# Mutating a minibinder against a Pseudomonas phage tail assembly chaperone

Target, a Pseudomonas phage tail assembly chaperone: MDVFVQFADDAQARVVAEFSGPQDPEFYPHQAQLDANDARYMAFIALIGDLKEGGPALAERIWRDGEITRLSWLRDRHRDQLEIGVEPTLPAEQFNTLLVFLQALRDWPQSAAFPDTSARPVPPEFLEQMRGEQ

Starting binder, 66 residues: GKEKDYVVFFSGVDPDDVELLKIVEELLKELEENADTPEEAQKVVKEFYKRKPPSGGIQINVYPKQ

Folding the sequences together gives this model.
């Protein structure tokens, strides 16, 4: 069965639309006709399906992005301190642990357990202690 | 799950645009809750666009079920 889609760009790596038939290419560039089993089409349908079911995968991406945003200043401060020769506020062990956690956050959507909230990357204890002290 | 008398096709749904996906999710919920016919779905879409015009120009096409 063939489906009519739009790709995000000429690389044709990512489907961003489905149509009932061909559309005007002036308004909808990067159109194609795909087999319904095409992995790129199936990924698009899975995205729409997640949203119809309340968006658990979307919610987990939002949580992950929020955590990275909340913690990025600690990474930036440490690197700035090293560059100017000031003793870092975080001990080197804690900084390394922070980097490991930030990487686990970046990798969360590729985990087999994603989007199960009970399987989220666990923040290191010193980050939770910092949150409680504020 | 009530069977709907229409089919909806979306365009412009970018999986990397989280704010856009939130808007699509909300629209899908309103369609499920408030529209069983093509006429009702068109009304839901029109009223939704008035409240939350999405940047990036998501197109929603409603067709009667054949």

Nothing here was measured: every structure and outcome is a computed prediction.

## Step 1: E25Q and Q59H

Binder E25, in the first helix, and Q59, in the second strand, have no reliable contacts, as the starting design has no convincing placement. Do these mutations favour predicted binding?

They do, and this becomes the template, our running best. Q25 packs against target L51 and L58 and hydrogen-bonds to the backbone of L51 and G54, while H59 touches target Y28. Unlike glutamate, glutamine can donate to backbone carbonyls, which may help.

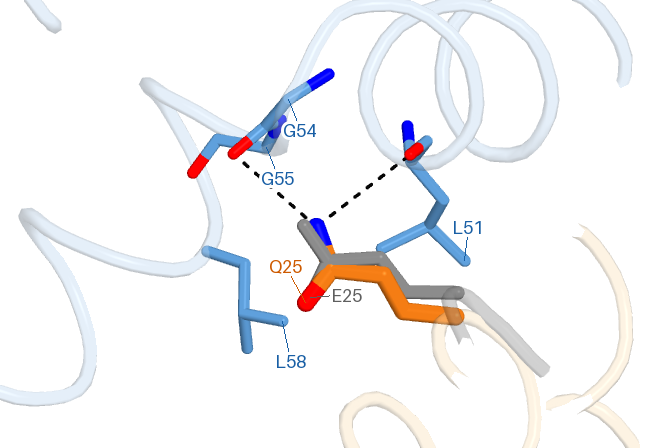
E25Q near target L51, G54 and L58, with the old side chain gray, the new one orange and target residues blue. Only one of the repeated predictions is pictured each time, with dashes for its possible hydrogen bonds; the text follows the consensus of the predictions, so the two can differ.

## Step 2: F9L and L21I

F9, in the binder's first strand, lies against target E18, F19 and S20. Helix residue L21 meets target L47, L51 and L58. Is predicted binding tighter or looser?

Far looser, with no dependable placement. Both replacements are hydrophobic, so shape probably matters at one or both sites.

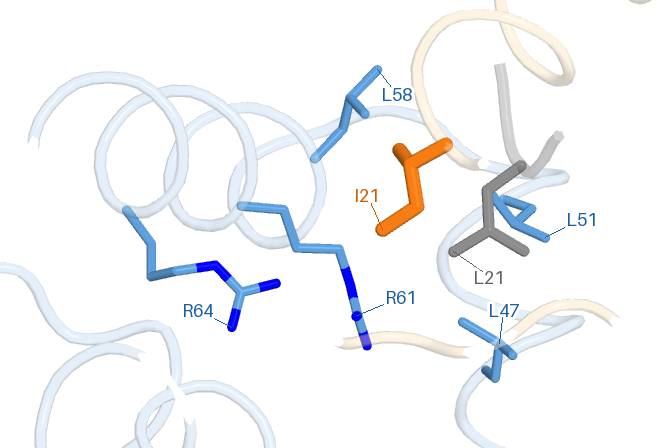
L21I beside target L47, L51 and L58.

## Step 3: S11D, P15R and L21I

Binder strand residue S11 touches target Y28, loop residue P15 rests on target R14 and L47, and L21 sits among the three leucines. What happens to the modelled grip?

It loosens drastically, leaving the binder's position uncertain. L21I is a suspect again, though R15 might also repel target R14.

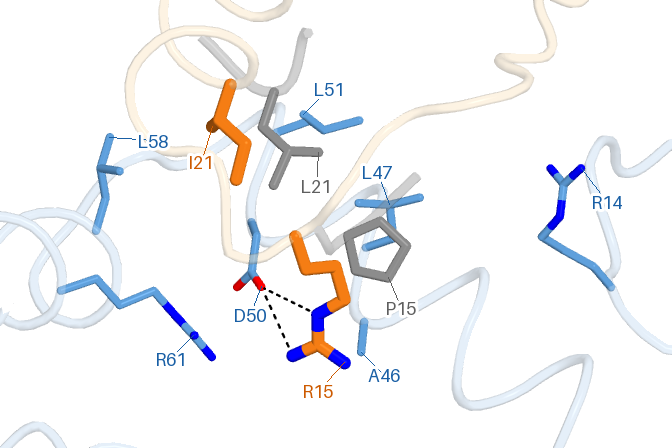
P15R and L21I near target R14, L47 and L51.

## Step 4: F9Y and K22L

Binder F9 covers target E18 through S20, and helix residue K22 touches target I62. Is the predicted effect enhancing, neutral or detrimental?

Roughly neutral, so the template stays. Y9 keeps the same partners, presumably because the ring survives. L22 reaches target L58 as well as I62, without evident benefit.

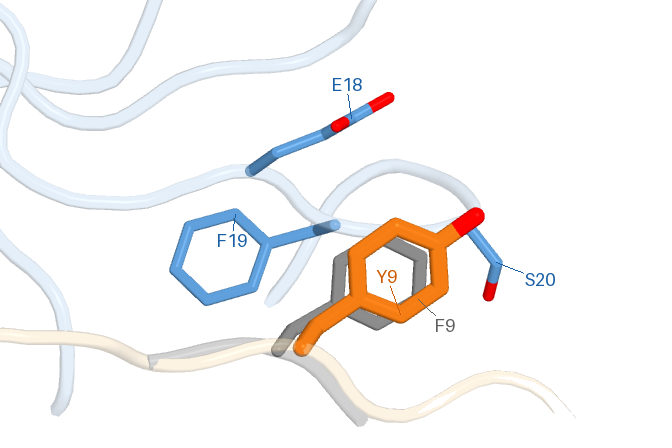
F9Y against target E18, F19 and S20.

## Step 5: F9D and D14W

Besides F9 on the target's strand, this step changes binder D14, a loop residue salt-bridged to target R14. Does the variant lose predicted affinity?

Yes, heavily, and no clear complex emerges. Likely costs are the lost ring, the broken charge pair and a new acid near target E18.

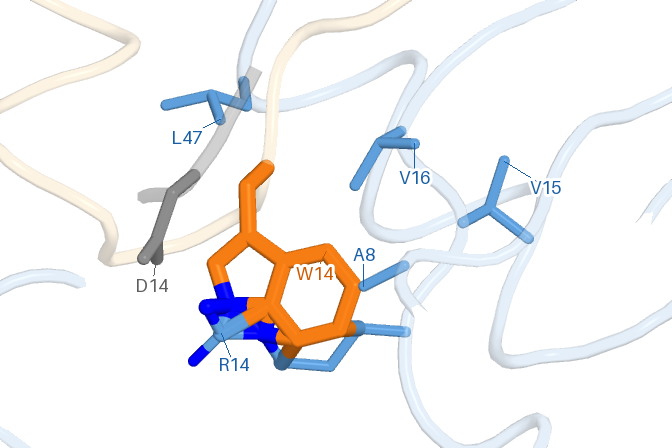
D14W near target R14, V15 and V16.

## Step 6: D14N and L21Y

Binder D14 pairs with target R14, and L21 nestles among the target's leucines. Do these mutations favour or disfavour modelled binding?

They strongly disfavour it, and the placement becomes unreliable. Asparagine cannot form the salt bridge, and tyrosine may be too bulky.

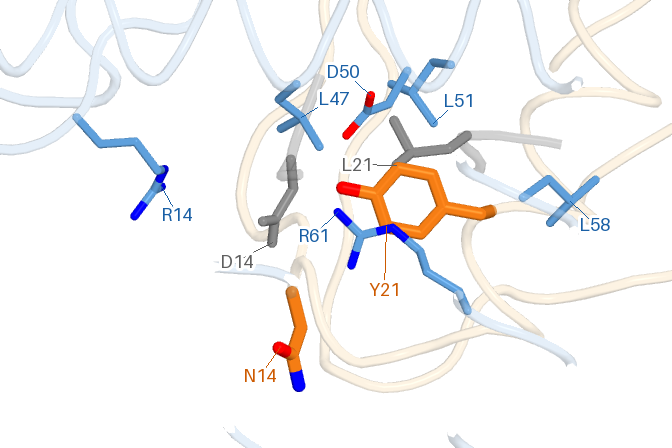
L21Y and D14N near target R14, L47, L51 and L58.

## Step 7: L21A and L28Q

Binder L21 and L28 share a helix face and both contact target L51, with L28 also touching target K52. Is this variant expected to bind more tightly or more loosely?

Much more loosely, without a credible position. Shrinking one leucine and making the other polar probably removes too much hydrophobic packing.

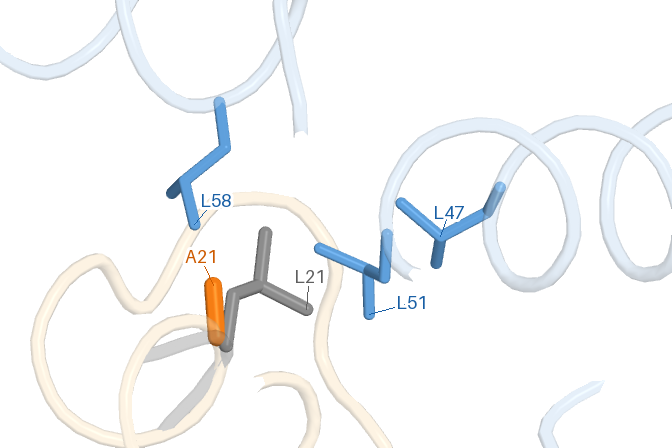
L21A, overlaid on the template's pose, with target L47, L51 and L58.

## Step 8: K22L and H59Q

Binder K22 leans on target I62, and H59 on target Y28. Would these mutations tighten or loosen the predicted grip?

Loosen it, leaving the placement in doubt. K22L was tolerated alongside F9Y, and these modest contacts don't explain the drop.

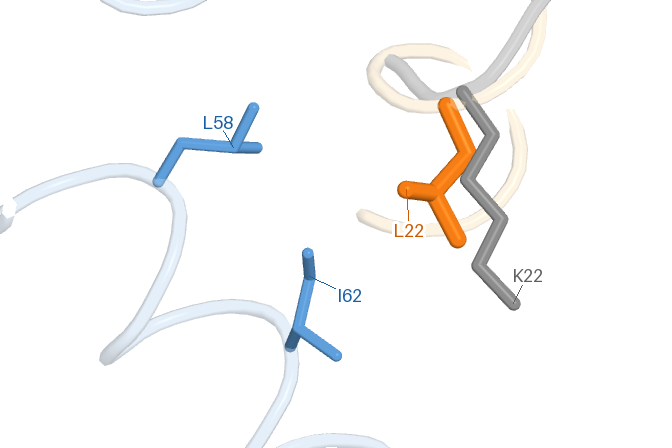
K22L beside target L58 and I62.

## Step 9: V7R, V18T and Y63R

V7, in the binder's first strand, has no lasting target contact. Helix residue V18 packs against target L58, R61 and I62, and second-strand Y63 hydrogen-bonds to target Q23. How does the effect on computed affinity rate?

Enhancing, and all three carry forward. R7 forms a salt bridge with target E18, T18 keeps valine's partners, and R63 hydrogen-bonds to target S20. The charge pair is a plausible contributor, but no mutation is tested alone.

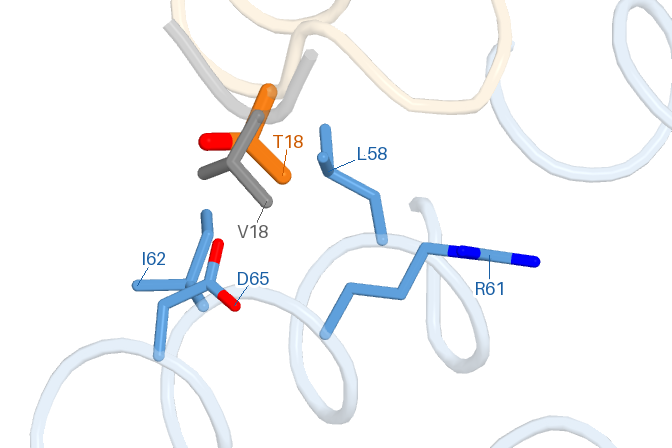
V18T among target L58, R61 and I62.

## Step 10: R7N, G12M and T18Y

Binder R7 pairs with target E18, loop residue G12 shares a backbone hydrogen bond with target V16, and T18 meets target L58, R61 and I62. Is predicted affinity lost?

Yes, a great deal, along with any firm placement. The bridging charge is gone, methionine may distort the loop, and tyrosine may crowd the target's helix.

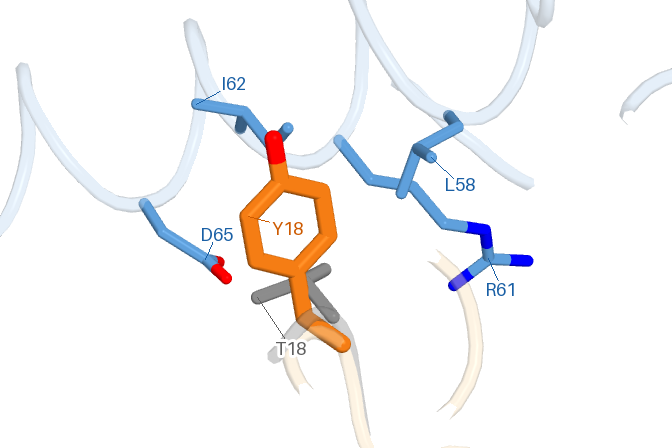
T18Y, overlaid on the template's pose, with target L58, R61 and I62.

## Step 11: S11G and H59Q

Binder S11 touches target F19 and Y28, and H59 also meets Y28. Does this pair favour predicted binding?

It does, giving a new template. G11 only grazes target V16 and A17, Q59 still touches Y28, and binder R7 gains a hydrogen bond to target Y41. Glycine may let the strand settle better. H59Q also appeared in step 8, so context seems to matter.

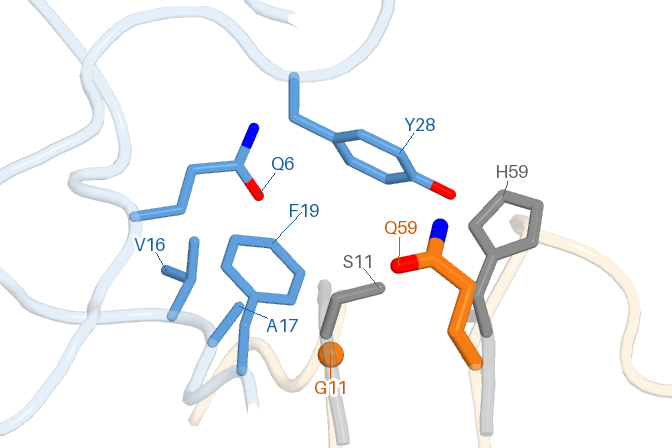
S11G and H59Q near target V16, A17, F19 and Y28.

## Step 12: F9I and L28N

Binder F9 rests on target E18 through S20, and L28 on target L51 and K52. Is modelled binding tighter or looser than the template's?

Far looser, with no trustworthy arrangement. Isoleucine lacks a flat ring, and polar asparagine probably suits neither the binder's helix nor its hydrophobic neighbour.

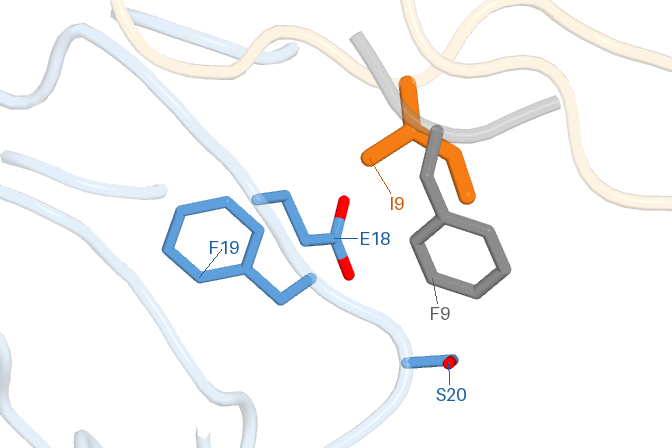
F9I, overlaid on the template's pose, with target E18, F19 and S20.

## Step 13: D16Y, T18Y and L21F

Binder loop residue D16 salt-bridges to target R61, while T18 and L21 flank target L58. What do three aromatics do to the expected grip?

They loosen it sharply, and the placement is unresolved. The charge pair is removed, and the rings may overfill a snug surface.

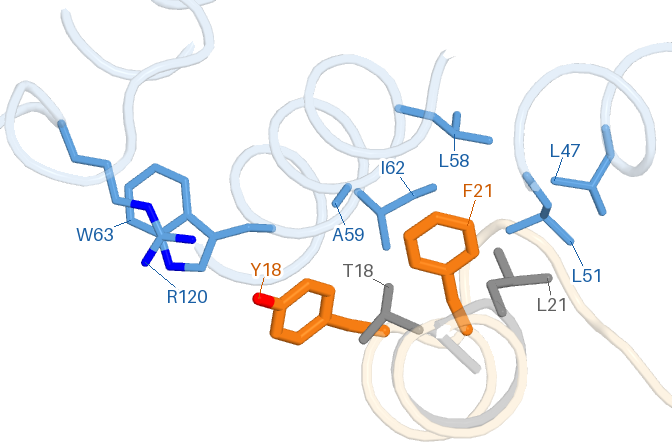
L21F and T18Y near target L51, L58 and I62.

## Step 14: K22Y and L28Q

Binder K22 contacts target I62, and L28 contacts target L51 and K52. Is the predicted effect enhancing, neutral or detrimental?

Severely detrimental, with no reliable complex. L28Q recurs from step 7, suggesting polarity is unwelcome there, though tyrosine could share the blame.

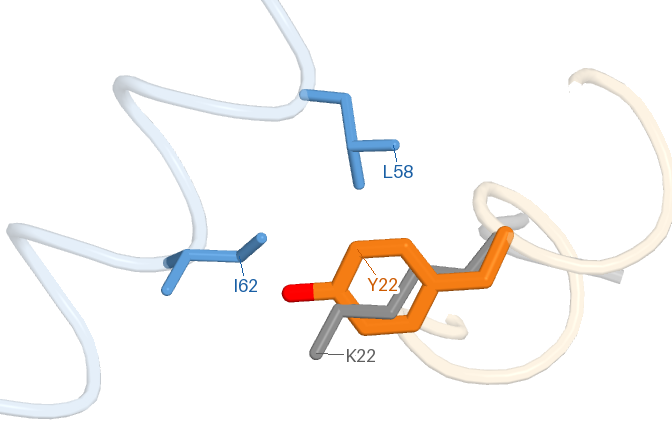
K22Y, overlaid on the template's pose, with target L58 and I62.

## Step 15: L20Q and V24I

In the binder's first helix, L20 makes no consistent target contact and V24 touches target L51. Does computed affinity fall?

No, it rises, and both mutations join the template. I24 still packs on L51, Q20 remains unengaged, and binder Q59 loses touch with target Y28. Isoleucine's extra carbon may improve the fit, but the contacts don't settle it.

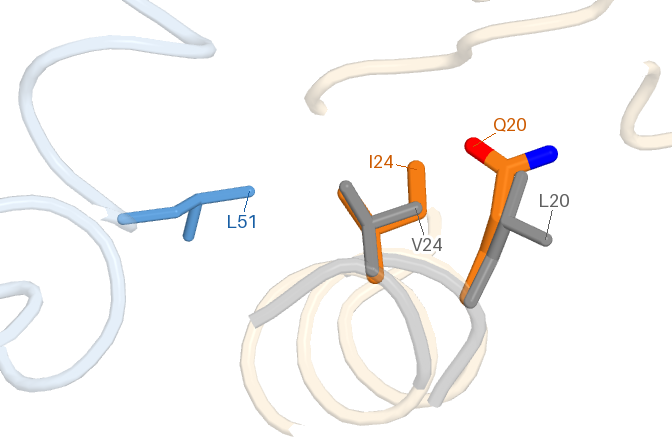
V24I and L20Q with target L51.

## Step 16: F9T and L28M

Binder F9 spans target E18 through S20, and L28 sits against target L51 and K52. Do these mutations favour or disfavour predicted binding?

They strongly disfavour it. M28 keeps both partners, but T9 only brushes E18. Binder R7 loses its links to target E18 and Y41, and binder F10 its backbone bond to E18. Losing the ring probably unseats the strand.

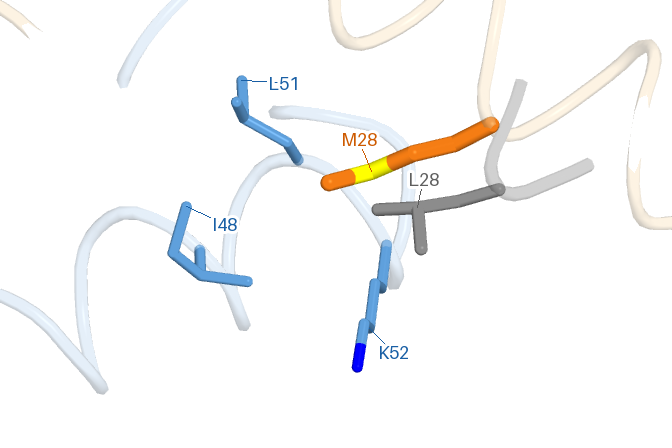
L28M near target I48, L51 and K52.

## What this target wants

The best design comes from step 15 and carries V7R, S11G, V18T, L20Q, V24I, E25Q and Y63R. It is predicted to bind far better than the start, with a confidently modelled interface.

Its sequence: GKEKDYRVFFGGVDPDDTEQLKIIQELLKELEENADTPEEAQKVVKEFYKRKPPSGGIQINVRPKQ

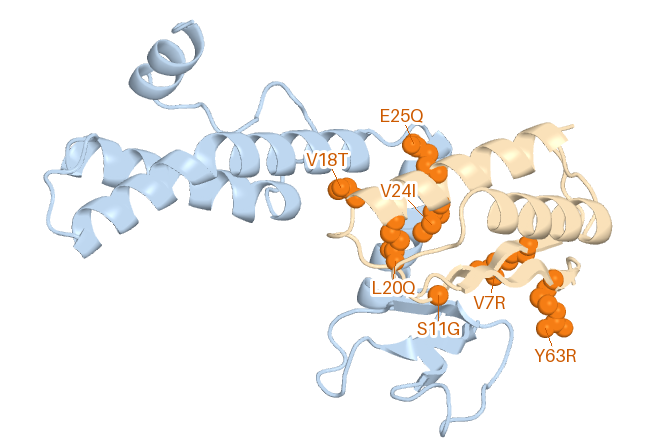
The final complex, target pale blue and binder pale orange, with side chains changed from the start as orange spheres.

The predictions favour a binder that pairs with the target's strand, through backbone bonds from F10 to target E18 and from G12 and V13 to target V16. Binder F10 and V13 also pack on target I48 and F44. Position 9 appears to need an aromatic ring, and glycine suits position 11.

Against the target's helices, they favour aliphatic side chains at binder 21, 24 and 28, gathered around target L51, with compact threonine at 18 and glutamine at 25 bonding to the target's backbone. Around these surfaces, binder R7 complements target E18, binder D16 pairs with target R61, and binder R63 bonds to target S20.

They argue against replacing L21 or L28, putting a non-aromatic residue at 9 or tyrosine at 18, and removing the charges at 7, 14 or 16. Each warning rests on combined mutations, so the blame for any single one remains an inference.